# A nanobody against a bacterial DUF1573 protein

The starting design is a nanobody (VHH) set against a bacterial DUF1573 domain-containing protein, which it meets with all three CDR loops and part of its framework.

Target sequence: MRNALIACALIIGLQTGPEMQLVPPKLELHADSAGFAQGRVKVLNRGGEPLQLRKVVPSCKCAAATVLTNPIYPLEVGEILVHINTRDWRDSISTVELEIESNAAPTRYVVTVHRRR

Starting nanobody: QVQLVESGGGLVQAGDSLTLSCAASGRTSSIFAMGWFRQHPGKEREFVASINLKKGTAYYADSVKGRFTISRDDVKNMVYLQMNSLKPEDTAVYYCAAFARSWRGGTLVIDLYWGQGTQVTVSS

Predicted starting complex, target first:
């Protein structure tokens, strides 16, 4: 009985691939007087194997993302730096999505930017 | 749930070696990764090393690669950090950490557990 329970628990624990958690779950930024916004997203690896970030693709040319930590080891926290140029925007608030591709499940990340008038 | 207790900290001189130990107890079969963090005075905790408990694969922060080794003893539910060639900048409180899967409210979740910490002081 105890050996069977130990085996079941070990099997459950063996599903330990990389697992990405983004903090904050979405990012809210305010553009500076020149129309630029920047921020950082923390990337926690909640899995048991290295998280390899392959690419981060913004939804518009107005944005760039820089992966500061790669790979991200189990228990480690990495960062993505986000820069957004709002100078050609017509609206005072808009969103940019980042497609984060990795060896974990693909993740879409939302950045909302407020622009001063 | 899971309890982690660190030991082996102390005062040593630069160039010395020291081994930290982390004893896990409670629901240890749910643990799938363990590691070490350290906290310098006035700073946030920083990653030092981790180990995948299924594969035995170890991972290290760049600042400690080649000097520190993480290892495990599955029979004793222990994880060790062998620290060689210690430097004054290695002075910190060292914390053991573990990821465990647990069943809560019909959902399988990942919990993060911390030990109480052990002081390592490296004098020049």
């Amino acid at each position: 009985m105890r050996n069977a329970l130990i085996a079941c628990a070990l099997i459950i624990g063996l599903q330990t691939g990389p697992e990405m958690q983004l903090v904050p779950p979405k990012l809210e930024l305010h553009a500076d007087s020149a129309g630029f916004a920047q921020g950082r997203v923390k990337v926690l690896n909640r899995g048991g194997e290295p998280l390899q970030l392959r690419k981060v693709v913004p939804s518009c040319k107005c944005a760039a993302a820089t992966v500061l930590t790669n790979p991200i080891y189990p228990l480690e926290v990495g960062e993505i730096l986000v820069h957004i140029n709002t100078r050609d925007w017509r609206d005072s608030i808009s969103t940019v999505e980042l497609e984060i591709e990795s060896n974990a499940a693909p993740t879409r990340y939302v950045v909302t930017v407020h622009r001063r008038r | 749930q899971v309890q982690l207790v660190e030991s082996g900290g102390g005062l040593v001189q630069a160039g010395d070696s020291l081994t930290l130990s982390c004893a896990a107890s409670g629901r240890t079969s749910s643990i799938f990764a363990m590691g070490w963090f350290r906290q310098h005075p006035g700073k946030e905790r920083e990653f030092v090393a981790s180990i995948n408990l299924k594969k035995g694969t170890a991972y290290y922060a760049d600042s400690v690669k080649g000097r520190f080794t993480i290892s495990r003893d599955d029979v004793k539910n222990m994880v060790y950090l062998q620290m060689n060639s210690l430097k004054p900048e290695d002075t910190a409180v060292y914390y053991c950490a573990a990821f465990a899967r647990s069943w809560r409210g019909g959902t399988l979740v990942i919990d993060l557990y911390w030990g109480q910490g052990t002081q390592v002081t490296v004098s020049s």

Residues are numbered sequentially along each chain, without an antibody numbering scheme. All structures and outcomes here come from a structural model and are plausible predictions that no experiment has checked.

In CDR1, Phe32 lies against target Thr16, Gly47 and Gly48. In CDR2, Ser50 and Asn52 hydrogen-bond to the target backbone, Lys55 forms a salt bridge with target Glu49, and Tyr59 covers target Pro50, Tyr73 and Pro74. Framework residues Phe37 and Phe47 meet the target's Tyr73–Glu76 stretch, while CDR3 reaches its Gln15, Arg46 and Leu75.

Each variant is made from, and compared with, the best design so far, called the template. Changes always refer to nanobody residues.

## 1. N52S+R101Y

Asn52 in CDR2 hydrogen-bonds to the backbone of target Gly48, and Arg101 in CDR3 to that of target Gln15. The variant underperforms in silico, and the template stays. The model cannot place it reliably. Both backbone bonds may be lost, but the pair does not reveal which change matters.

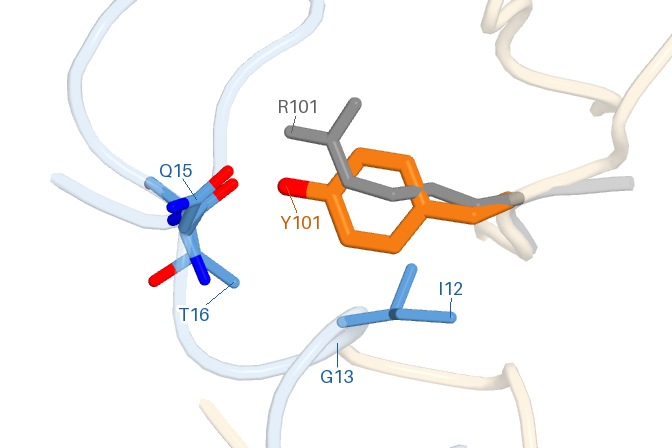
R101Y overlaid on the template's pose near target Ile12, Gln15 and Thr16, with the old side chain gray, the new one orange and target residues blue. Here and below, any dashes link polar atoms that lie close in one sampled model; the text goes by what most predictions agree on, which may be fewer bonds.

## 2. G35W+Y59F

Gly35 in CDR1 only grazes target Leu75, while Tyr59 rests on target Pro50, Tyr73 and Pro74. The modelled interface deteriorates sharply, with no dependable pose. Tryptophan may be too large for a glycine's space, although the missing tyrosine hydroxyl could also contribute.

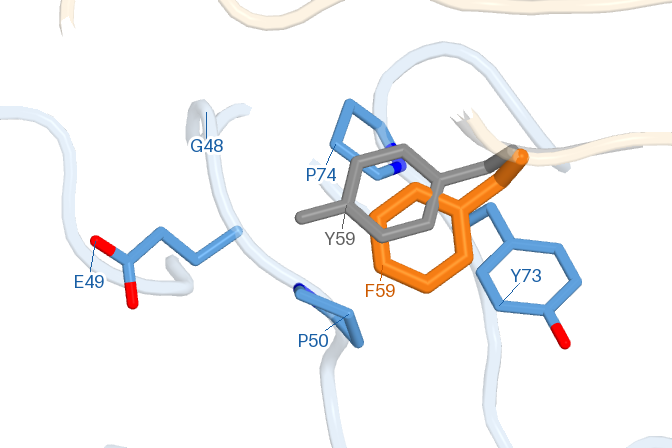
Y59F overlaid on the template's pose, beside target Glu49, Pro50, Tyr73 and Pro74.

## 3. Y59N

A small amide replaces the ring that spans target Pro50, Tyr73 and Pro74. By the model, this variant is far less likely to bind, and its placement is uncertain. Proline rings make good partners for an aromatic face, and asparagine probably cannot cover the same surface.

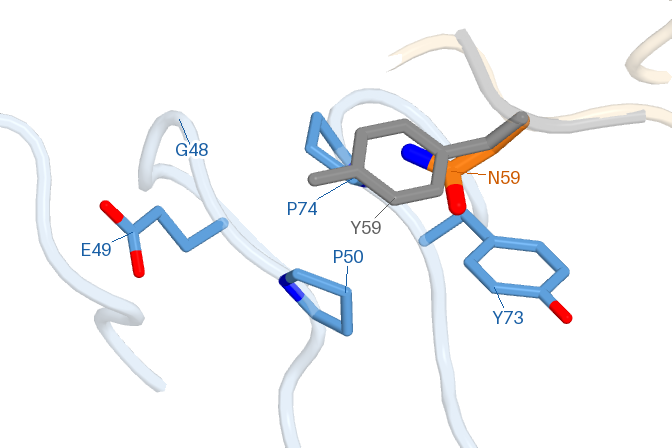
Y59N overlaid on the template's pose, facing target Pro50, Tyr73 and Pro74.

## 4. R101S

Arg101, which bonds to the backbone of target Gln15, is now changed alone. The change is expected to hurt, and no reliable pose emerges. Serine can donate a hydrogen bond, but it probably falls short of a partner that the long arginine reaches.

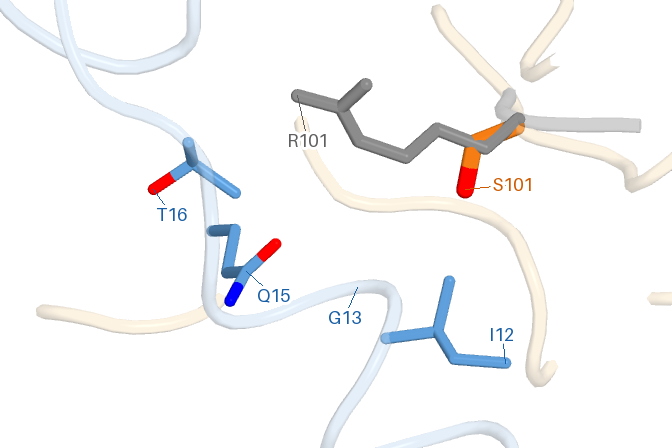
R101S overlaid on the template's pose, near target Ile12, Gln15 and Thr16.

## 5. Y59F

This change keeps the ring that lies over target Pro50, Tyr73 and Pro74 and removes only its hydroxyl. The variant underperforms in silico and lacks a trustworthy pose. The hydroxyl seems to matter, though the starting contacts do not show why. The setback is smaller than with asparagine, suggesting that the ring has value too, and smaller than in variant 2, suggesting that Trp35 adds harm of its own.

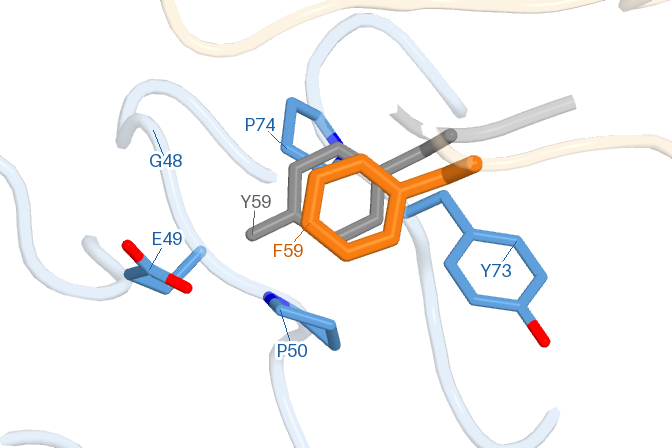
Y59F with target Glu49, Pro50, Tyr73 and Pro74.

## 6. N52S

Asn52, bonded to the backbone of target Gly48, is shortened with Arg101 left in place. The model rates the variant less likely to bind and leaves its position unresolved. A serine hydroxyl probably cannot match the reach of the amide.

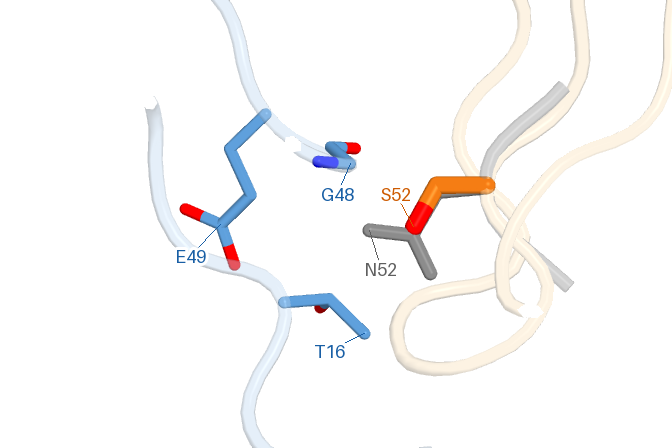
N52S overlaid on the template's pose, near target Thr16, Gly48 and Glu49.

## 7. R101T

Threonine takes the place of the arginine that bonds to the backbone of target Gln15. The modelled interface deteriorates, and the pose is again uncertain. Like serine, threonine is short and uncharged, so the position appears to need arginine's length, its charge or both.

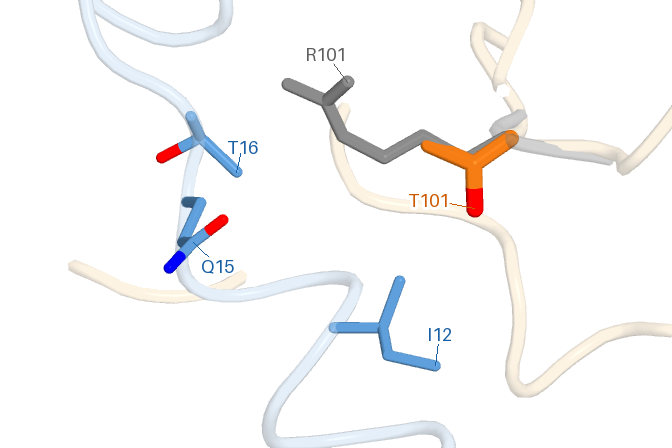
R101T overlaid on the template's pose, near target Ile12, Gln15 and Thr16.

## 8. T57S

Thr57 in CDR2 has no persistent contact with the target, and the change removes one methyl group. The variant outperforms the template in silico and replaces it. Ser57 has no persistent contact here either, so the contacts leave the gain unexplained.

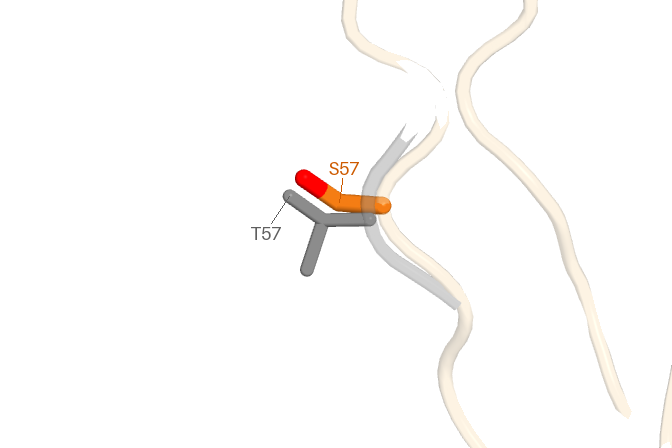
T57S, with no target residue close enough to be drawn.

## 9. S50R+I110T

Ser50 in CDR2 touches target Pro74 and hydrogen-bonds to its backbone. Ile110 in CDR3 leans on target Arg46 and makes a backbone hydrogen bond with it. Together the changes are expected to hurt badly, and the model finds no convincing placement. Arginine may crowd the space beside Pro74, and threonine offers less nonpolar surface to Arg46, but the effects cannot be separated.

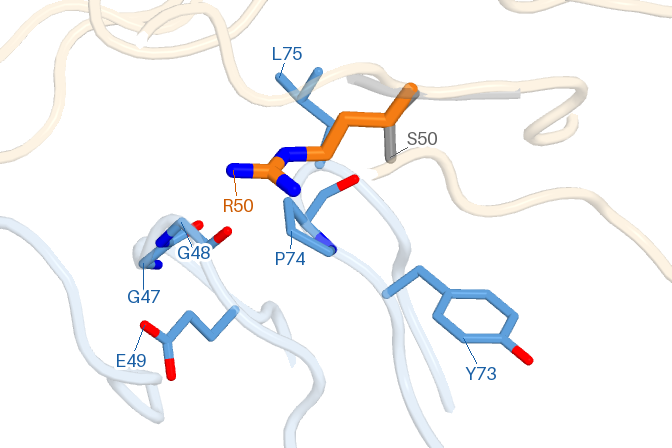
S50R overlaid on the template's pose, among target Glu49, Tyr73, Pro74 and Leu75.

## 10. I110V

Ile110, which lies against target Arg46, loses one carbon but stays nonpolar and β-branched. The modelled interface improves, and Val110 is carried forward. Valine only brushes Arg46 in this variant, and the backbone bond is no longer seen, so added contact there is not the cause. A compact side chain may let CDR3 settle more easily.

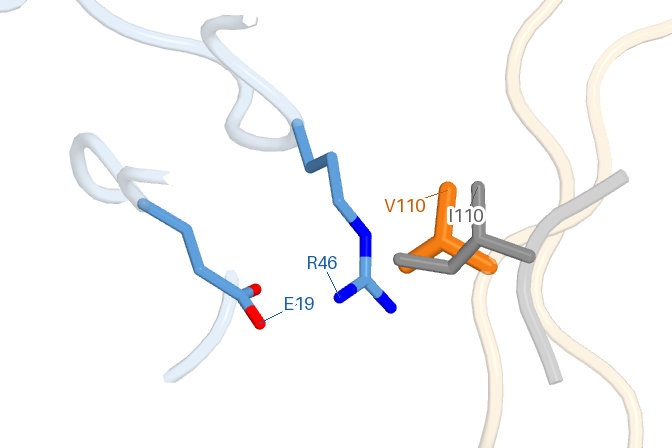
I110V with target Glu19 and Arg46.

## 11. A58T+W103Y

Ala58 in CDR2 makes no lasting target contact, whereas Trp103 in CDR3 touches target Cys8. This variant underperforms in silico and is set aside. Neither new residue holds a contact with the target. Losing the large indole against Cys8 is a plausible cause, though Thr58 may share responsibility.

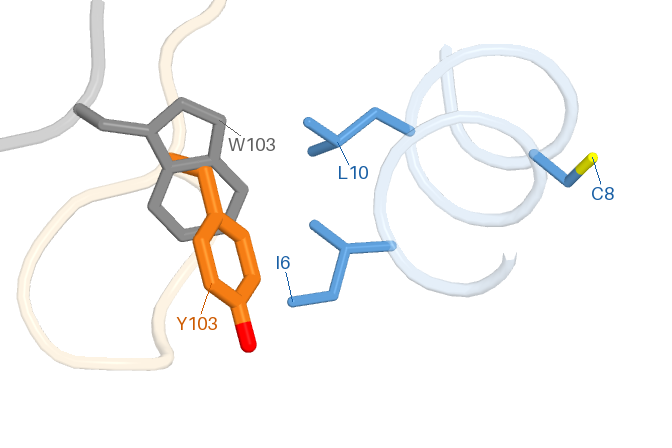
W103Y near target Ile6, Cys8 and Leu10.

## 12. F32Y+A33V

In CDR1, Phe32 lies against target Gly47 and Gly48, and Ala33 makes glancing contact with target Pro74. By the model, the variant is more likely to bind, and it becomes the template.

Tyr32 stays against Gly47 and adds a hydrogen bond to the backbone of target Arg46, while Val33 fills in against target Pro74 and Leu75. Nanobody Phe47 and Ser50 also gain contact with Leu75, and nanobody Glu44 forms a salt bridge with target Lys42, although Asn52 no longer rests on Gly48. The new bond and the fuller nonpolar contact could both contribute.

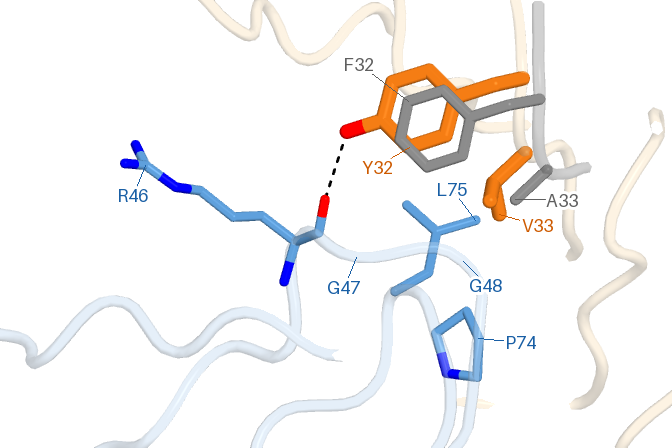
F32Y+A33V against target Arg46, Gly47, Gly48, Pro74 and Leu75.

## 13. F99A+G106Y

Both positions are in CDR3. Phe99 contacts target Leu44, Asn45, Arg46 and Leu75, while Gly106 has no regular partner. The pair is expected to help, and both changes enter the template.

Ala99 only skims Arg46 and Leu75, and Tyr106 makes no lasting contact. Elsewhere, Val33 trades target Pro74 for Gly48, Ser50 settles against Pro74, and Phe37 gains target Glu76. The Glu44 salt bridge and the contact of Phe47 with Leu75 disappear. Removing the ring may let the nanobody reseat itself, or replacing glycine may stiffen the loop; neither change can be credited alone.

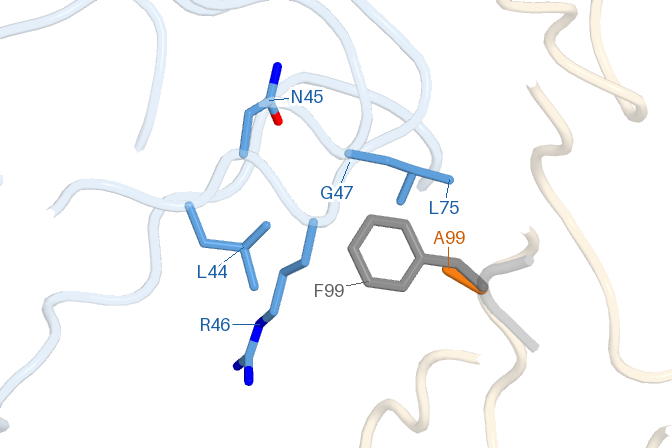
F99A beside target Leu44, Asn45, Arg46 and Leu75.

## 14. S57Q+V110L

In the present template, Ser57 hydrogen-bonds to target Glu49, and Val110 rests on target Arg46. The variant underperforms by a wide margin in silico.

Leu110 keeps the Arg46 contact, but Gln57 has no stable partner. Asn52 and Tyr59 also lose their bonds to Glu49, and Asn52 its bond to target Thr16. The starting design's links from Asn52 to the Gly48 backbone and from Lys55 to Glu49 return. Glutamine may be too long for the cluster of donors around Glu49, though leucine could also disturb the fit.

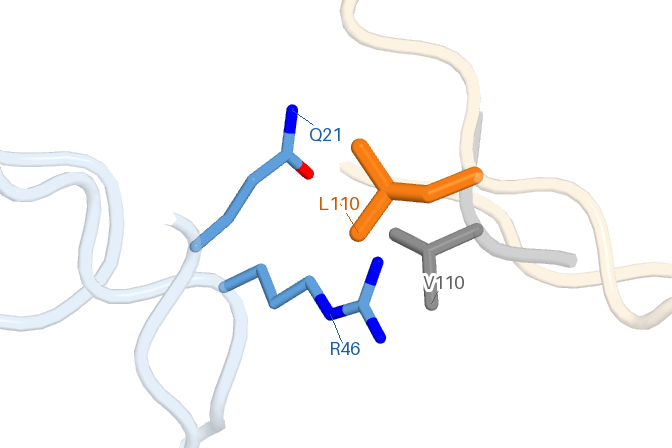
V110L near target Gln21 and Arg46.

## 15. Y32M

Tyr32 lies against target Thr16 and Gly47 and bonds to the backbone of target Arg46. This change is expected to hurt considerably. Met32 makes only faint contact with Arg46, and both Asn52 and Ser57 let go of target Glu49, while several of the starting design's polar contacts reappear. Glycine leaves the target's backbone exposed, and a flat ring probably covers it better than a flexible chain that also lacks the hydroxyl.

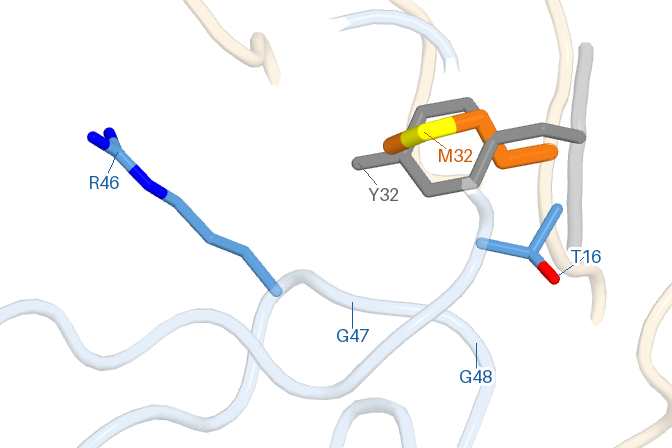
Y32M with target Thr16, Arg46, Gly47 and Gly48.

## 16. S50L

Ser50, which sits against target Pro74, gives way to a larger, nonpolar residue. The model makes this variant much less likely to bind. Leu50 touches both Pro74 and Leu75, but Tyr32 and Asn52 lose target Thr16, and Val33 loses target Gly48. The extra bulk probably displaces its neighbors, in keeping with the result for the Arg50 variant. More contact at one position can cost contact at several others.

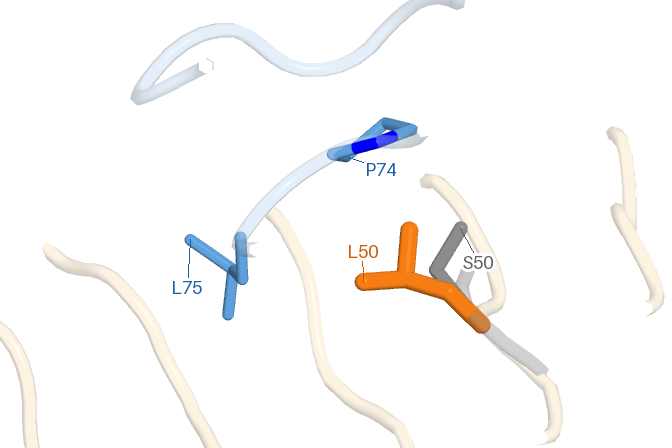
S50L against target Pro74 and Leu75.

## 17. L112N

Leu112 in CDR3 makes a nonpolar contact with target Leu44. With asparagine there, the modelled interface deteriorates markedly. Asn112 scarcely reaches target Leu44 and Leu75, and a new contact between Tyr32 and target Arg46 does not compensate. The amide is similar in size to leucine, but it probably pays to shed water beside leucine side chains that offer no hydrogen bond in return.

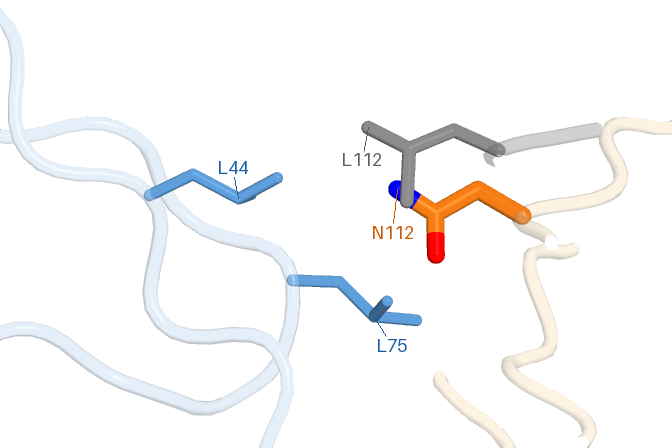
L112N near target Leu44 and Leu75.

## 18. A99F+R101T

Ala99 lightly touches target Arg46 and Leu75. Arg101 bonds to the backbone of target Gln15 and, in this template, forms a salt bridge with target Glu19. The variant underperforms in silico, so the template stands.

Phe99 regains target Leu44, Asn45, Arg46 and Leu75, but Thr101 merely grazes target Leu14. The pose shifts, moving Tyr32 from target Thr16 toward Leu14 and Gln15. Since R101T was already unfavorable alone in an earlier template, this result says little about Phe99.

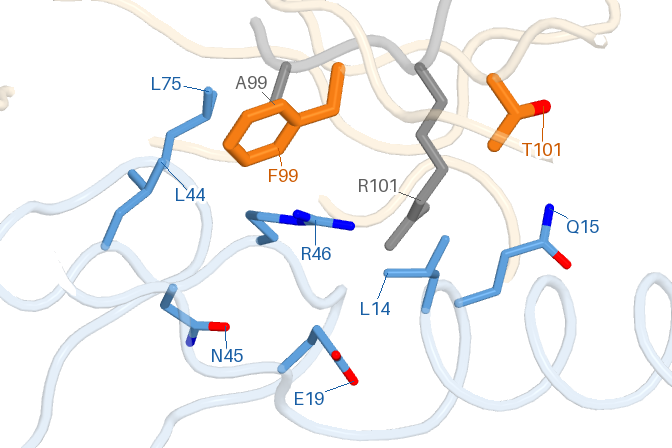
A99F+R101T with target Leu14, Gln15, Glu19, Leu44, Arg46 and Leu75.

## The final design

Variant 13 is the best overall and carries F32Y+A33V+T57S+F99A+G106Y+I110V. It far outperforms the starting design in silico, and the model is confident of its interface.

Final nanobody: QVQLVESGGGLVQAGDSLTLSCAASGRTSSIYVMGWFRQHPGKEREFVASINLKKGSAYYADSVKGRFTISRDDVKNMVYLQMNSLKPEDTAVYYCAAAARSWRGYTLVVDLYWGQGTQVTVSS

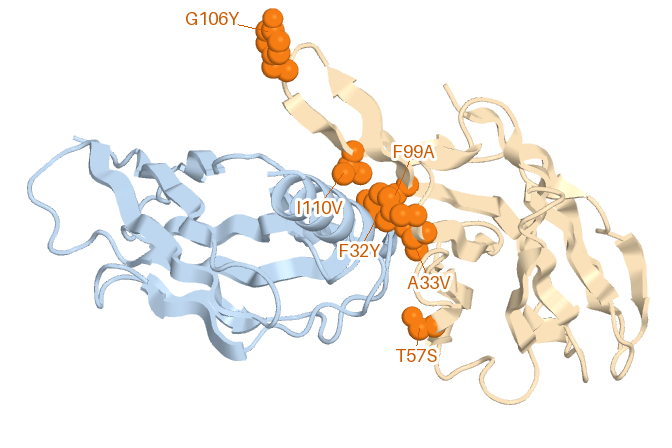
The whole final complex, with the target pale blue, the nanobody pale orange and side chains that differ from the start as orange spheres.

## What this target wants from a binder

Along the target's Arg46–Pro50 loop, the predictions favor flat rings and well-placed hydrogen-bond donors. Nanobody Tyr32 covers target Thr16 and Gly47 and bonds to the Arg46 backbone. Asn52, Ser57 and Tyr59 converge on target Glu49, with Tyr59 also covering Pro50 and Tyr73. Nearby, the long, positive Arg101 suits the target's Gln15 backbone and Glu19.

On the strands bearing target Leu44, Leu75 and Glu76, the modelled fit relies on nonpolar side chains: nanobody Val33, Phe37, Phe47 and Leu112. Compact residues are favored at nanobody positions 50 and 110, facing target Pro74 and Arg46. Ala99 and Tyr106 are supported only as a pair.

The predictions argue against bulk at position 50 and probably at 35, shorter side chains at 52 and 101, loss of the ring at 32, loss of the ring or hydroxyl at 59, and a polar residue at 112.